The target is a putative toxin component of a toxin-antitoxin system, a PIN family protein from a candidate division KSB1 bacterium; the sequence used may be a single domain of it. The site lay across several helices and their connecting loops, a largely aromatic and aliphatic surface bordered by charged side chains.

Target sequence: MSPRSRKKSRLLHWRVVLDTNVFLSGVLWPASAPGRIIRLWKNGHLQLFLNEDIRKEYLEVLSQFLNQSVLSRWQKWLTHPALISAVHIHLPHYPELRDPSDNPFLATAVFAQARYLISRDKDLLVLKKFHEVEIVKPEEFIEQYRARRS

The starting design was a three-helix minibinder of 66 residues: NEEQFEQLAEKMDENEQAYIRMEKSDSDEDRKIYERLLKELLELKEKYSPEAFNRNSEHTFEKFLQ

Backbone model:
Amino acid sequence: MSPRSRKKSRLLHWRVVLDTNVFLSGVLWPASAPGRIIRLWKNGHLQLFLNEDIRKEYLEVLSQFLNQSVLSRWQKWLTHPALISAVHIHLPHYPELRDPSDNPFLATAVFAQARYLISRDKDLLVLKKFHEVEIVKPEEFIEQYRARRS
Amino acid sequence: NEEQFEQLAEKMDENEQAYIRMEKSDSDEDRKIYERLLKELLELKEKYSPEAFNRNSEHTFEKFLQ
């Protein structure tokens, strides 16, 4: 298997959705588990899925912490097809969720057949697994990533 | 100004350490401490000049690139 084919095979496994707090913490706190996840994604080791609602929420929270120059770089990165796998269709609502604001993350993960939804939200974490999506904390994801790679 | 940048940088480091502590402990007490510190950081951003905040956010962004 060529190096290029092996990289694409890894991306088919490491298919992820990040909730907004994990994403923000990864951008702000490089030494944290979210920070390591963002570096894995930036370096092409993860396939990150989002829909338009998620992209807008990411940019909204980033705008509270980053200046306009840095924010405009993130606007470009969050639409770049080498970094983002965008989901464009209207997604179903899952009535199981106590907080409707969690629906874009869970619905995107299910539709895209992501393997992981990475979150610290207790309402999502209590589900543990929804369809084929594993719902894990950032540190649990890092542990699984390291274990499978070795 | 330089003093405002240094205070922002210290607050950012404090927030990062609080987040990492929350990761390790997984406790509600550490989560509340981190959430308070994050609120204080936003208040500091609103208090200080745009120039000091711009330098700090560029510094944080460059850490991401590394």

Its first helix lay along the target's Trp29 and the loop beyond, its second met Phe65, and its third reached Val70, Trp74 and Trp77. All structures and outcomes here were computed, and no affinity was measured.

## Mutant 1: positions 38, 45 and 60

Tyrosine in place of Leu38, phenylalanine in place of Lys45 and isoleucine in place of Thr60 were together predicted to destabilize the complex greatly. Leu38 had packed on the target's Phe65, Lys45 had hydrogen-bonded to its Gln64 backbone, and Thr60 had grazed its Leu28. No reliable pose remained. The new rings may have crowded the interface, but no single mutation could be blamed.

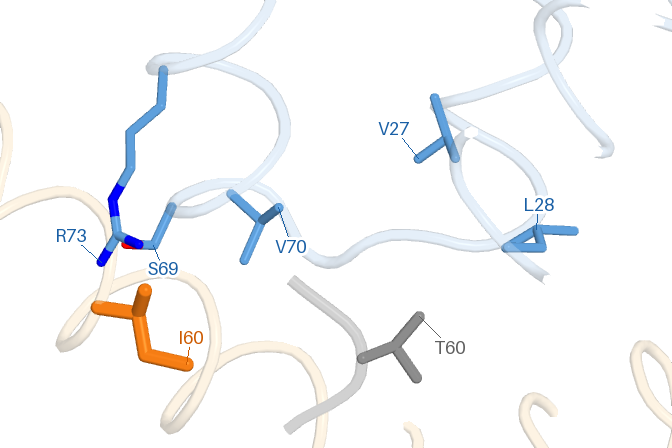
Isoleucine in place of Thr60, laid onto the earlier pose near target Val27, Leu28 and Val70, with the old side chain gray, the new one orange and target residues blue. These views use one predicted model apiece and draw its polar contacts as dashes; a bond that most other predictions lack is treated as absent in the text.

## Mutant 2: position 6

Leucine in place of Glu6 was predicted to be very helpful, and this mutant became the running best. Neither side chain touched the target steadily, so local contacts did not explain the gain. Elsewhere, the binder's Glu16 gained packing on the target's Ala31, as did Phe53 and Ser57 on its Asn67. Leucine may have steadied the binder's own fold.

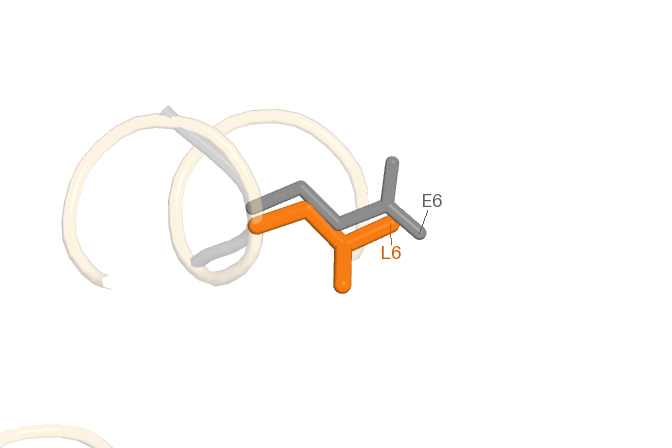
Leucine in place of Glu6, with no target residue near enough to draw.

## Mutant 3: position 58

With tryptophan in place of Glu58, the complex was predicted to be strongly destabilized. The third-helix glutamate had packed on the target's Val70 and formed a salt bridge with its Arg73. A bulky, neutral indole cannot supply that charge pairing, which may explain why no dependable pose emerged.

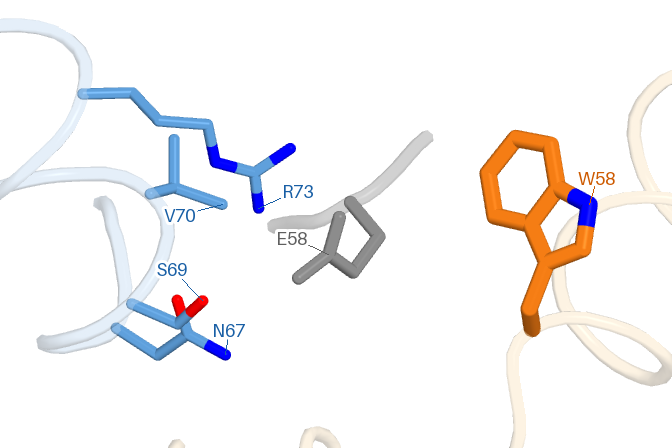
Tryptophan in place of Glu58, laid onto the earlier pose near target Val70 and Arg73.

## Mutant 4: positions 23, 45 and 65

Aspartate in place of Glu23, valine in place of Lys45 and glutamine in place of Leu65 were jointly predicted to be very harmful. Glu23 and Lys45 had hydrogen-bonded to the target backbone at Ala33 and Phe65, respectively, while Leu65's backbone had bonded to the target's Lys42. The pose became uncertain. Shortening the side chains at 23 and 45 plausibly cost reach, though neither effect was isolated.

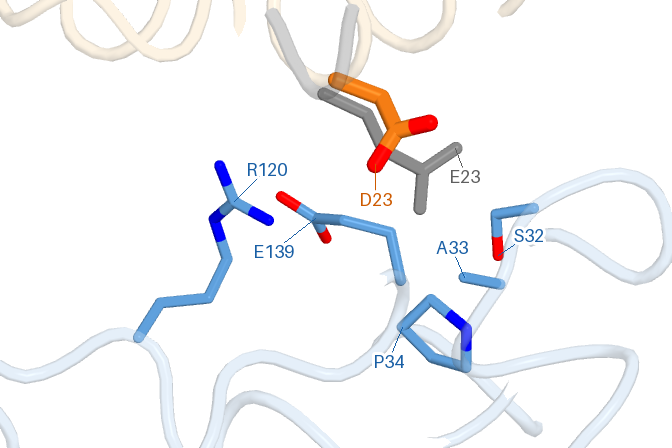
Aspartate in place of Glu23, laid onto the earlier pose near target Ala33 and Glu139.

## Mutant 5: position 54

Aspartate in place of Asn54 was predicted to be harmless but no real improvement, and was not kept. Both residues packed on and hydrogen-bonded to the target's Asn67. They have nearly the same shape and both can accept a hydrogen bond, so the added charge apparently mattered little.

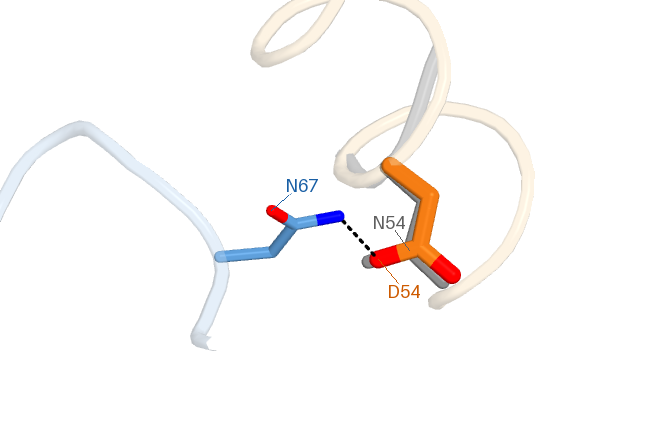
Aspartate in place of Asn54, beside target Asn67.

## Mutant 6: position 32

The prediction for glutamate in place of Lys32 was a large destabilization of the complex. No credible pose was found, although this second-helix lysine had made no steady target contact. The interface offered no explanation; reversing the charge may have disturbed the already acidic binder itself.

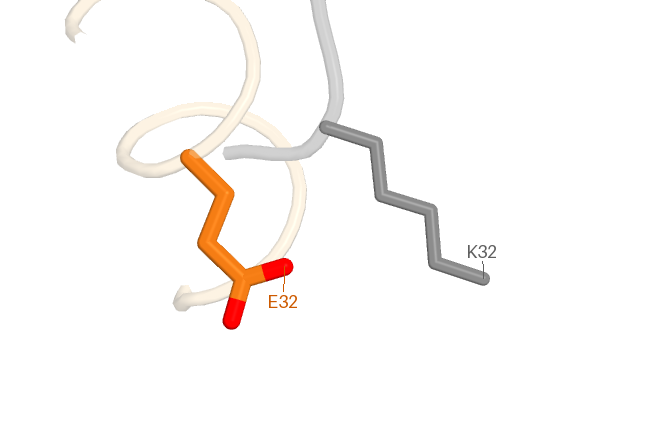
Glutamate in place of Lys32, laid onto the earlier pose, with no target residue nearby.

## Mutant 7: positions 42, 58 and 61

A mutant with lysine in place of Leu42, alanine in place of Glu58 and isoleucine in place of Phe61 was predicted to be much less stable as a complex. Leu42 had packed on the target's Gln64 and Phe65, Glu58 had paired with its Arg73, and Phe61 had rested against its Val70, Arg73 and Trp74. Burying a charge, removing a salt bridge or losing a ring could each have left the pose unresolved.

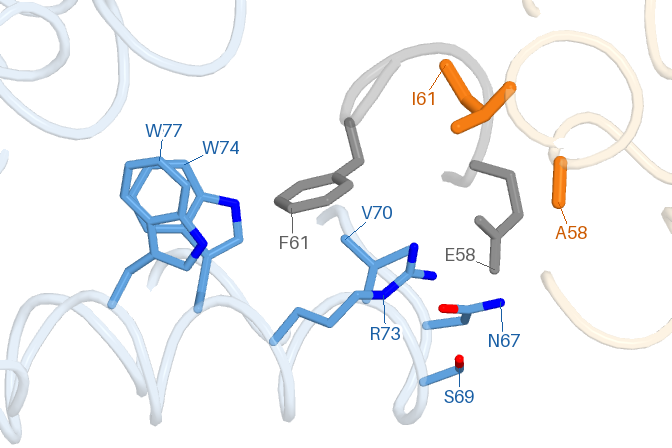
Isoleucine in place of Phe61 and alanine in place of Glu58, laid onto the earlier pose near target Val70, Arg73 and Trp74.

## Mutant 8: position 12

Isoleucine in place of Met12 was predicted to do considerable harm. Methionine had packed on the target's Trp29, and the mutant had no trustworthy pose. Hydrophobicity alone seemed insufficient: a flexible, unbranched chain can drape over an indole where shorter, β-branched isoleucine may not.

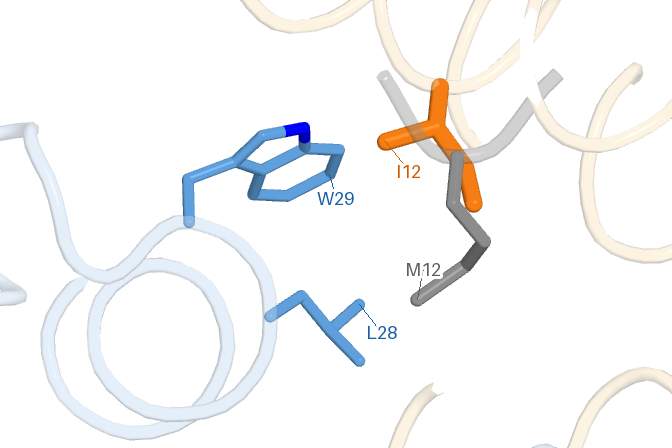
Isoleucine in place of Met12, with target Leu28 and Trp29.

## Mutant 9: position 38

Histidine in place of Leu38 was predicted to destabilize the complex severely. Leucine's packing on the target's Phe65 gave way to an uncertain pose. As with tyrosine in the first mutant, a flat ring bearing polar atoms may have suited this nonpolar contact poorly.

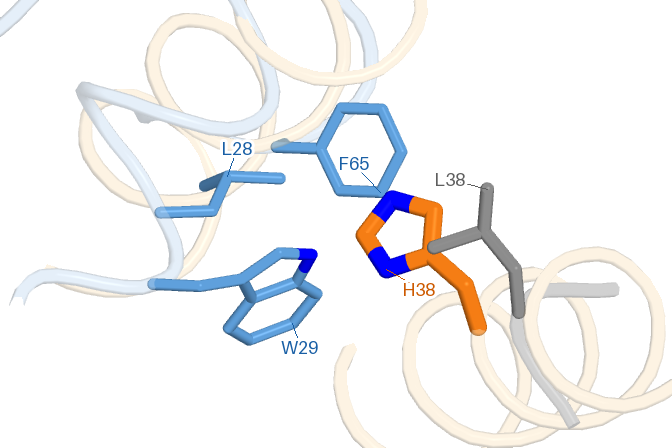
Histidine in place of Leu38, laid onto the earlier pose near target Trp29 and Phe65.

## Mutant 10: position 16

For aspartate in place of Glu16, the predicted effect was very harmful. Glutamate had packed on the target's Trp29 and Ala31 and hydrogen-bonded to the Ala31 backbone. Aspartate preserved the charge but gave no reliable pose, probably because it was one methylene too short.

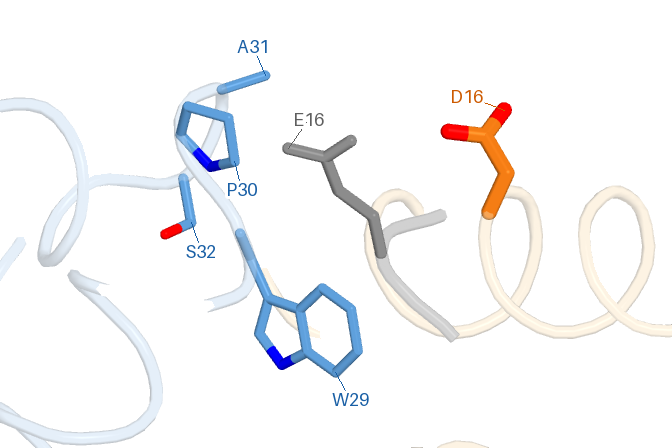
Aspartate in place of Glu16, laid onto the earlier pose near target Trp29 and Ala31.

## Mutant 11: position 16

Methionine in place of Glu16 was predicted to be strongly destabilizing. It offered the length for packing on the target's Trp29, but no good acceptor for the Ala31 backbone, and the pose was indeterminate. Together with aspartate, this suggested that both reach and a polar tip were needed.

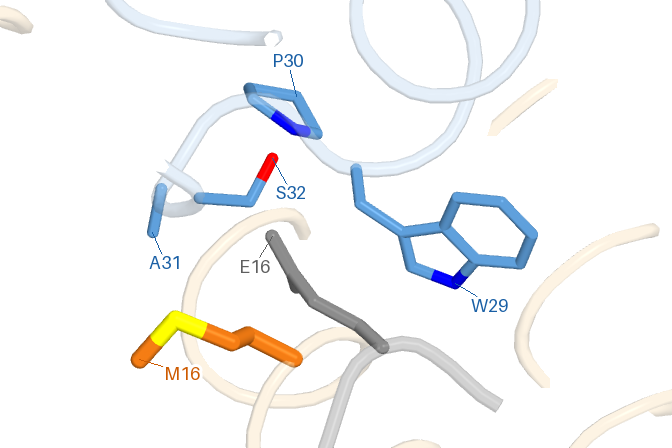
Methionine in place of Glu16, with target Trp29, Pro30 and Ala31.

## Mutant 12: position 23

A large loss of stability was predicted for the complex with methionine in place of Glu23. Glutamate had packed on the target's Ala33 and hydrogen-bonded to its backbone, despite the like charge of nearby Glu139. Methionine removed that repulsion yet yielded no dependable pose, so the hydrogen bond probably outweighed the electrostatic cost.

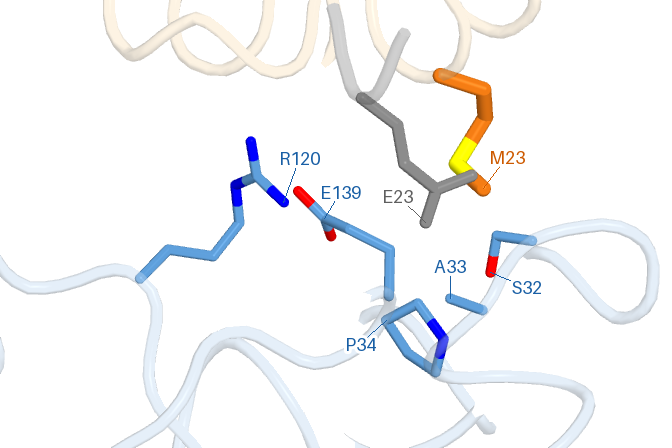
Methionine in place of Glu23, laid onto the earlier pose near target Ala33 and Glu139.

## Mutant 13: positions 16, 23 and 42

Glutamine in place of Glu16, lysine in place of Glu23 and valine in place of Leu42 were predicted to be highly harmful in combination. The binder shifted. Gln16 left the target's Trp29 and Ala31 for its Asp19, Thr20, Asn21 and Phe105; Lys23 left Ala33 for a salt bridge with the target's Asp53; and Val42 retained Gln64 but lost Phe65.

The binder's Phe5 and Leu8 now met Trp29, while its Asn15 and Tyr19 lost that contact. The new interactions apparently could not compensate for the original arrangement.

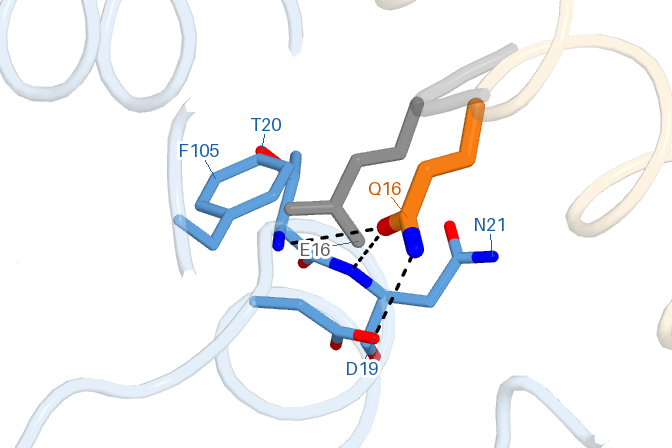
Glutamine in place of Glu16, with the old binder laid onto the new pose near target Asp19, Thr20, Asn21 and Phe105.

## Mutant 14: positions 23, 41 and 58

Combining arginine in place of Glu23, methionine in place of Leu41 and glutamine in place of Glu58 was predicted to destabilize the complex greatly. The original residues had engaged the target's Ala33 backbone, Phe65 and Arg73, respectively. Arginine might have paired with the target's Glu139, but it cannot accept the backbone hydrogen bond, and glutamine cannot form a salt bridge. With no convincing pose, these effects could not be separated.

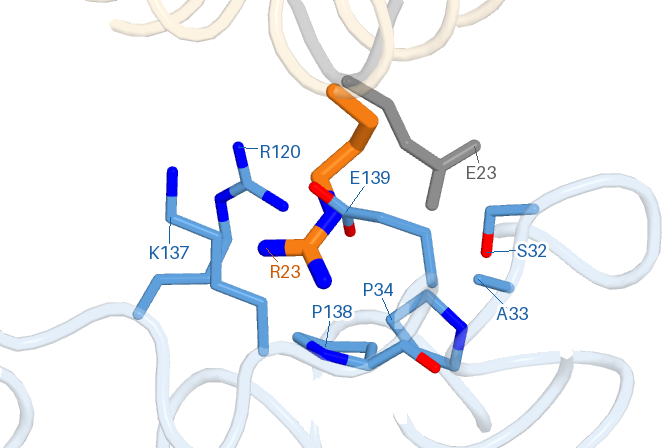
Arginine in place of Glu23, laid onto the earlier pose near target Ala33, Arg120 and Glu139.

## Mutant 15: positions 7, 54 and 60

Glutamate in place of Gln7, aspartate in place of Asn54 and isoleucine in place of Thr60 were predicted to stabilize the complex, and all three joined Leu6 in the running best. Position 7 still made no steady contact, and Asp54 kept the hydrogen bond to the target's Asn67 but not the packing. Ile60 packed on the target's Leu28 as well as Leu66, which threonine had already reached, and the binder's Phe61 gained contact with Trp77.

A more hydrophobic residue against these leucines was a plausible benefit, and Asp54 alone had been neutral, but the credit could not be divided.

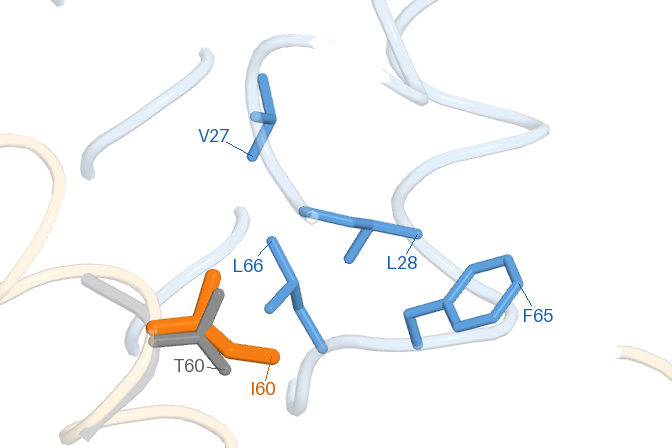
Isoleucine in place of Thr60, with target Val27, Leu28, Phe65 and Leu66.

## Mutant 16: position 15

Leucine in place of Asn15 was predicted to leave stability essentially unchanged, and was not carried forward. Either residue packed on the target's Trp29, suggesting that this contact did not depend on polarity. Elsewhere, the binder's Lys45 moved its hydrogen bond from the Phe65 backbone to that of Gln64, and its Phe61 lost contact with Trp77.

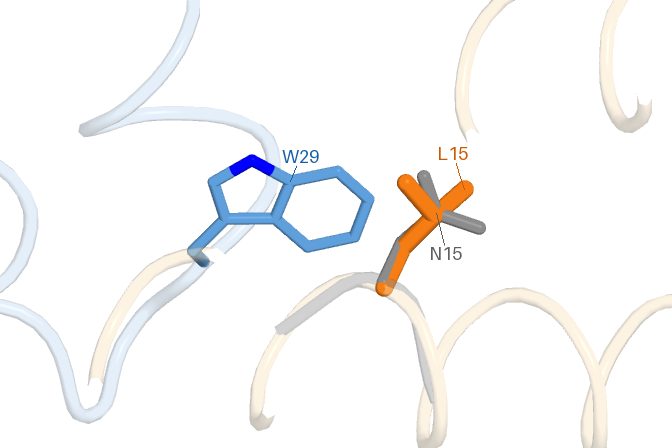
Leucine in place of Asn15, beside target Trp29.

## Mutant 17: position 64

Glutamine in place of Phe64 was predicted to be harmful. The ring had packed among the target's Ile38, Trp41, Lys42, Trp74 and Trp77. Glutamine instead touched Val27 and hydrogen-bonded to the Gly26 and Val27 backbone, while its own backbone took over the bond to Lys42 from the binder's Leu65. These polar contacts seemed a poor exchange for filling an aromatic pocket.

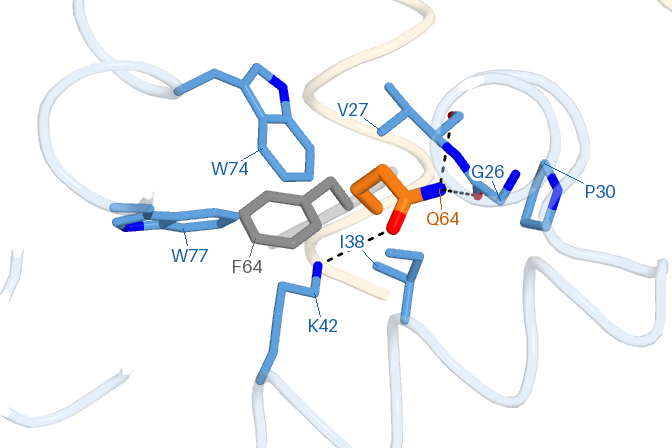
Glutamine in place of Phe64, with target Gly26, Val27, Ile38, Trp74 and Trp77.

## Mutant 18: positions 16, 20 and 23

Severe harm was predicted for asparagine in place of Glu16, valine in place of Ile20 and threonine in place of Glu23. The glutamates had bonded to the target backbone at Ala31 and Ala33, with Ile20 packing on Ala31 and Ser32 between them. All three replacements were shorter, and the lack of a reliable pose was consistent with insufficient reach to this stretch.

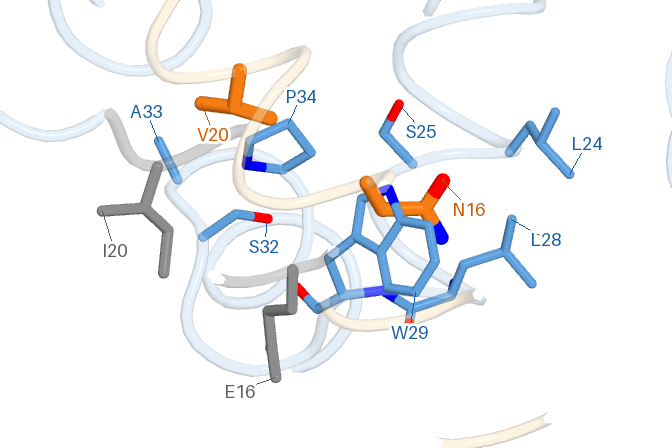
Asparagine in place of Glu16 and valine in place of Ile20, laid onto the earlier pose near target Trp29, Ser32 and Ala33.

## Mutant 19: positions 54, 58 and 63

Tyrosine in place of Asp54, proline in place of Glu58 and leucine in place of Lys63 were together predicted to be strongly destabilizing. Asp54 had bonded to the target's Asn67, Glu58 had paired with its Arg73, and Lys63 had only brushed its Pro30. No pose could be assigned with confidence. Proline removed the charge and may have broken the third helix, although the other mutations could have contributed.

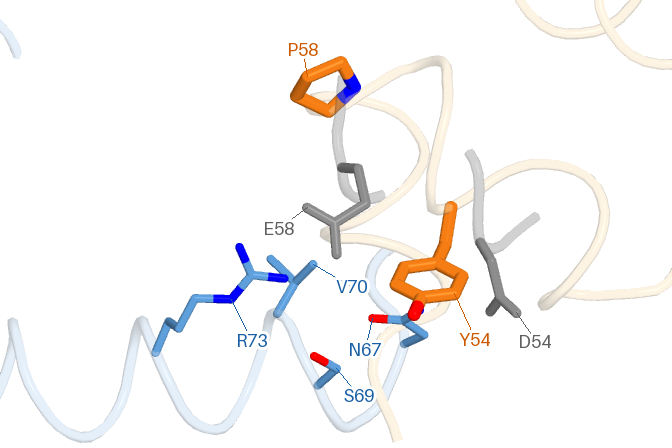
Proline in place of Glu58 and tyrosine in place of Asp54, laid onto the earlier pose near target Asn67, Val70 and Arg73.

## The resulting design and the site's preferences

The best design overall was mutant 15, carrying Leu6, Glu7, Asp54 and Ile60. Its complex was predicted to be far more stable than the starting one, with a confidently modelled interface.

Final sequence: NEEQFLELAEKMDENEQAYIRMEKSDSDEDRKIYERLLKELLELKEKYSPEAFDRNSEHIFEKFLQ

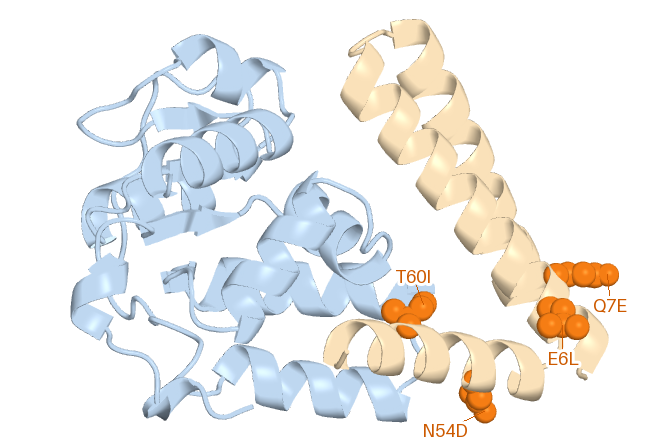
The whole final complex, with the target pale blue, the binder pale orange and side chains that differ from the start as orange spheres.

The predictions favored a binder with hydrophobic side chains against the target's aromatic residues: flexible methionine at 12 on Trp29, leucine at 38 on Phe65, and phenylalanine at 64 among Trp41, Trp74 and Trp77. The binder's Tyr19 and Tyr34 also lined Trp29 but were never varied, and support for Leu41, Leu42, Lys45, Ile60 and Phe61 came only from combined mutations.

The favored polar anchors were glutamates at 16 and 23, long enough to accept hydrogen bonds from the target backbone at Ala31 and Ala33, and at 58, opposite Arg73. Position 15 tolerated asparagine or leucine, and position 54 asparagine or aspartate. Away from the interface, leucine at 6 and lysine at 32 were preferred to glutamate.

The predictions argued against shortening or neutralizing the anchoring glutamates, branching the side chain at 12, and placing polar residues at 38 or 64, even where a replacement offered new hydrogen bonds.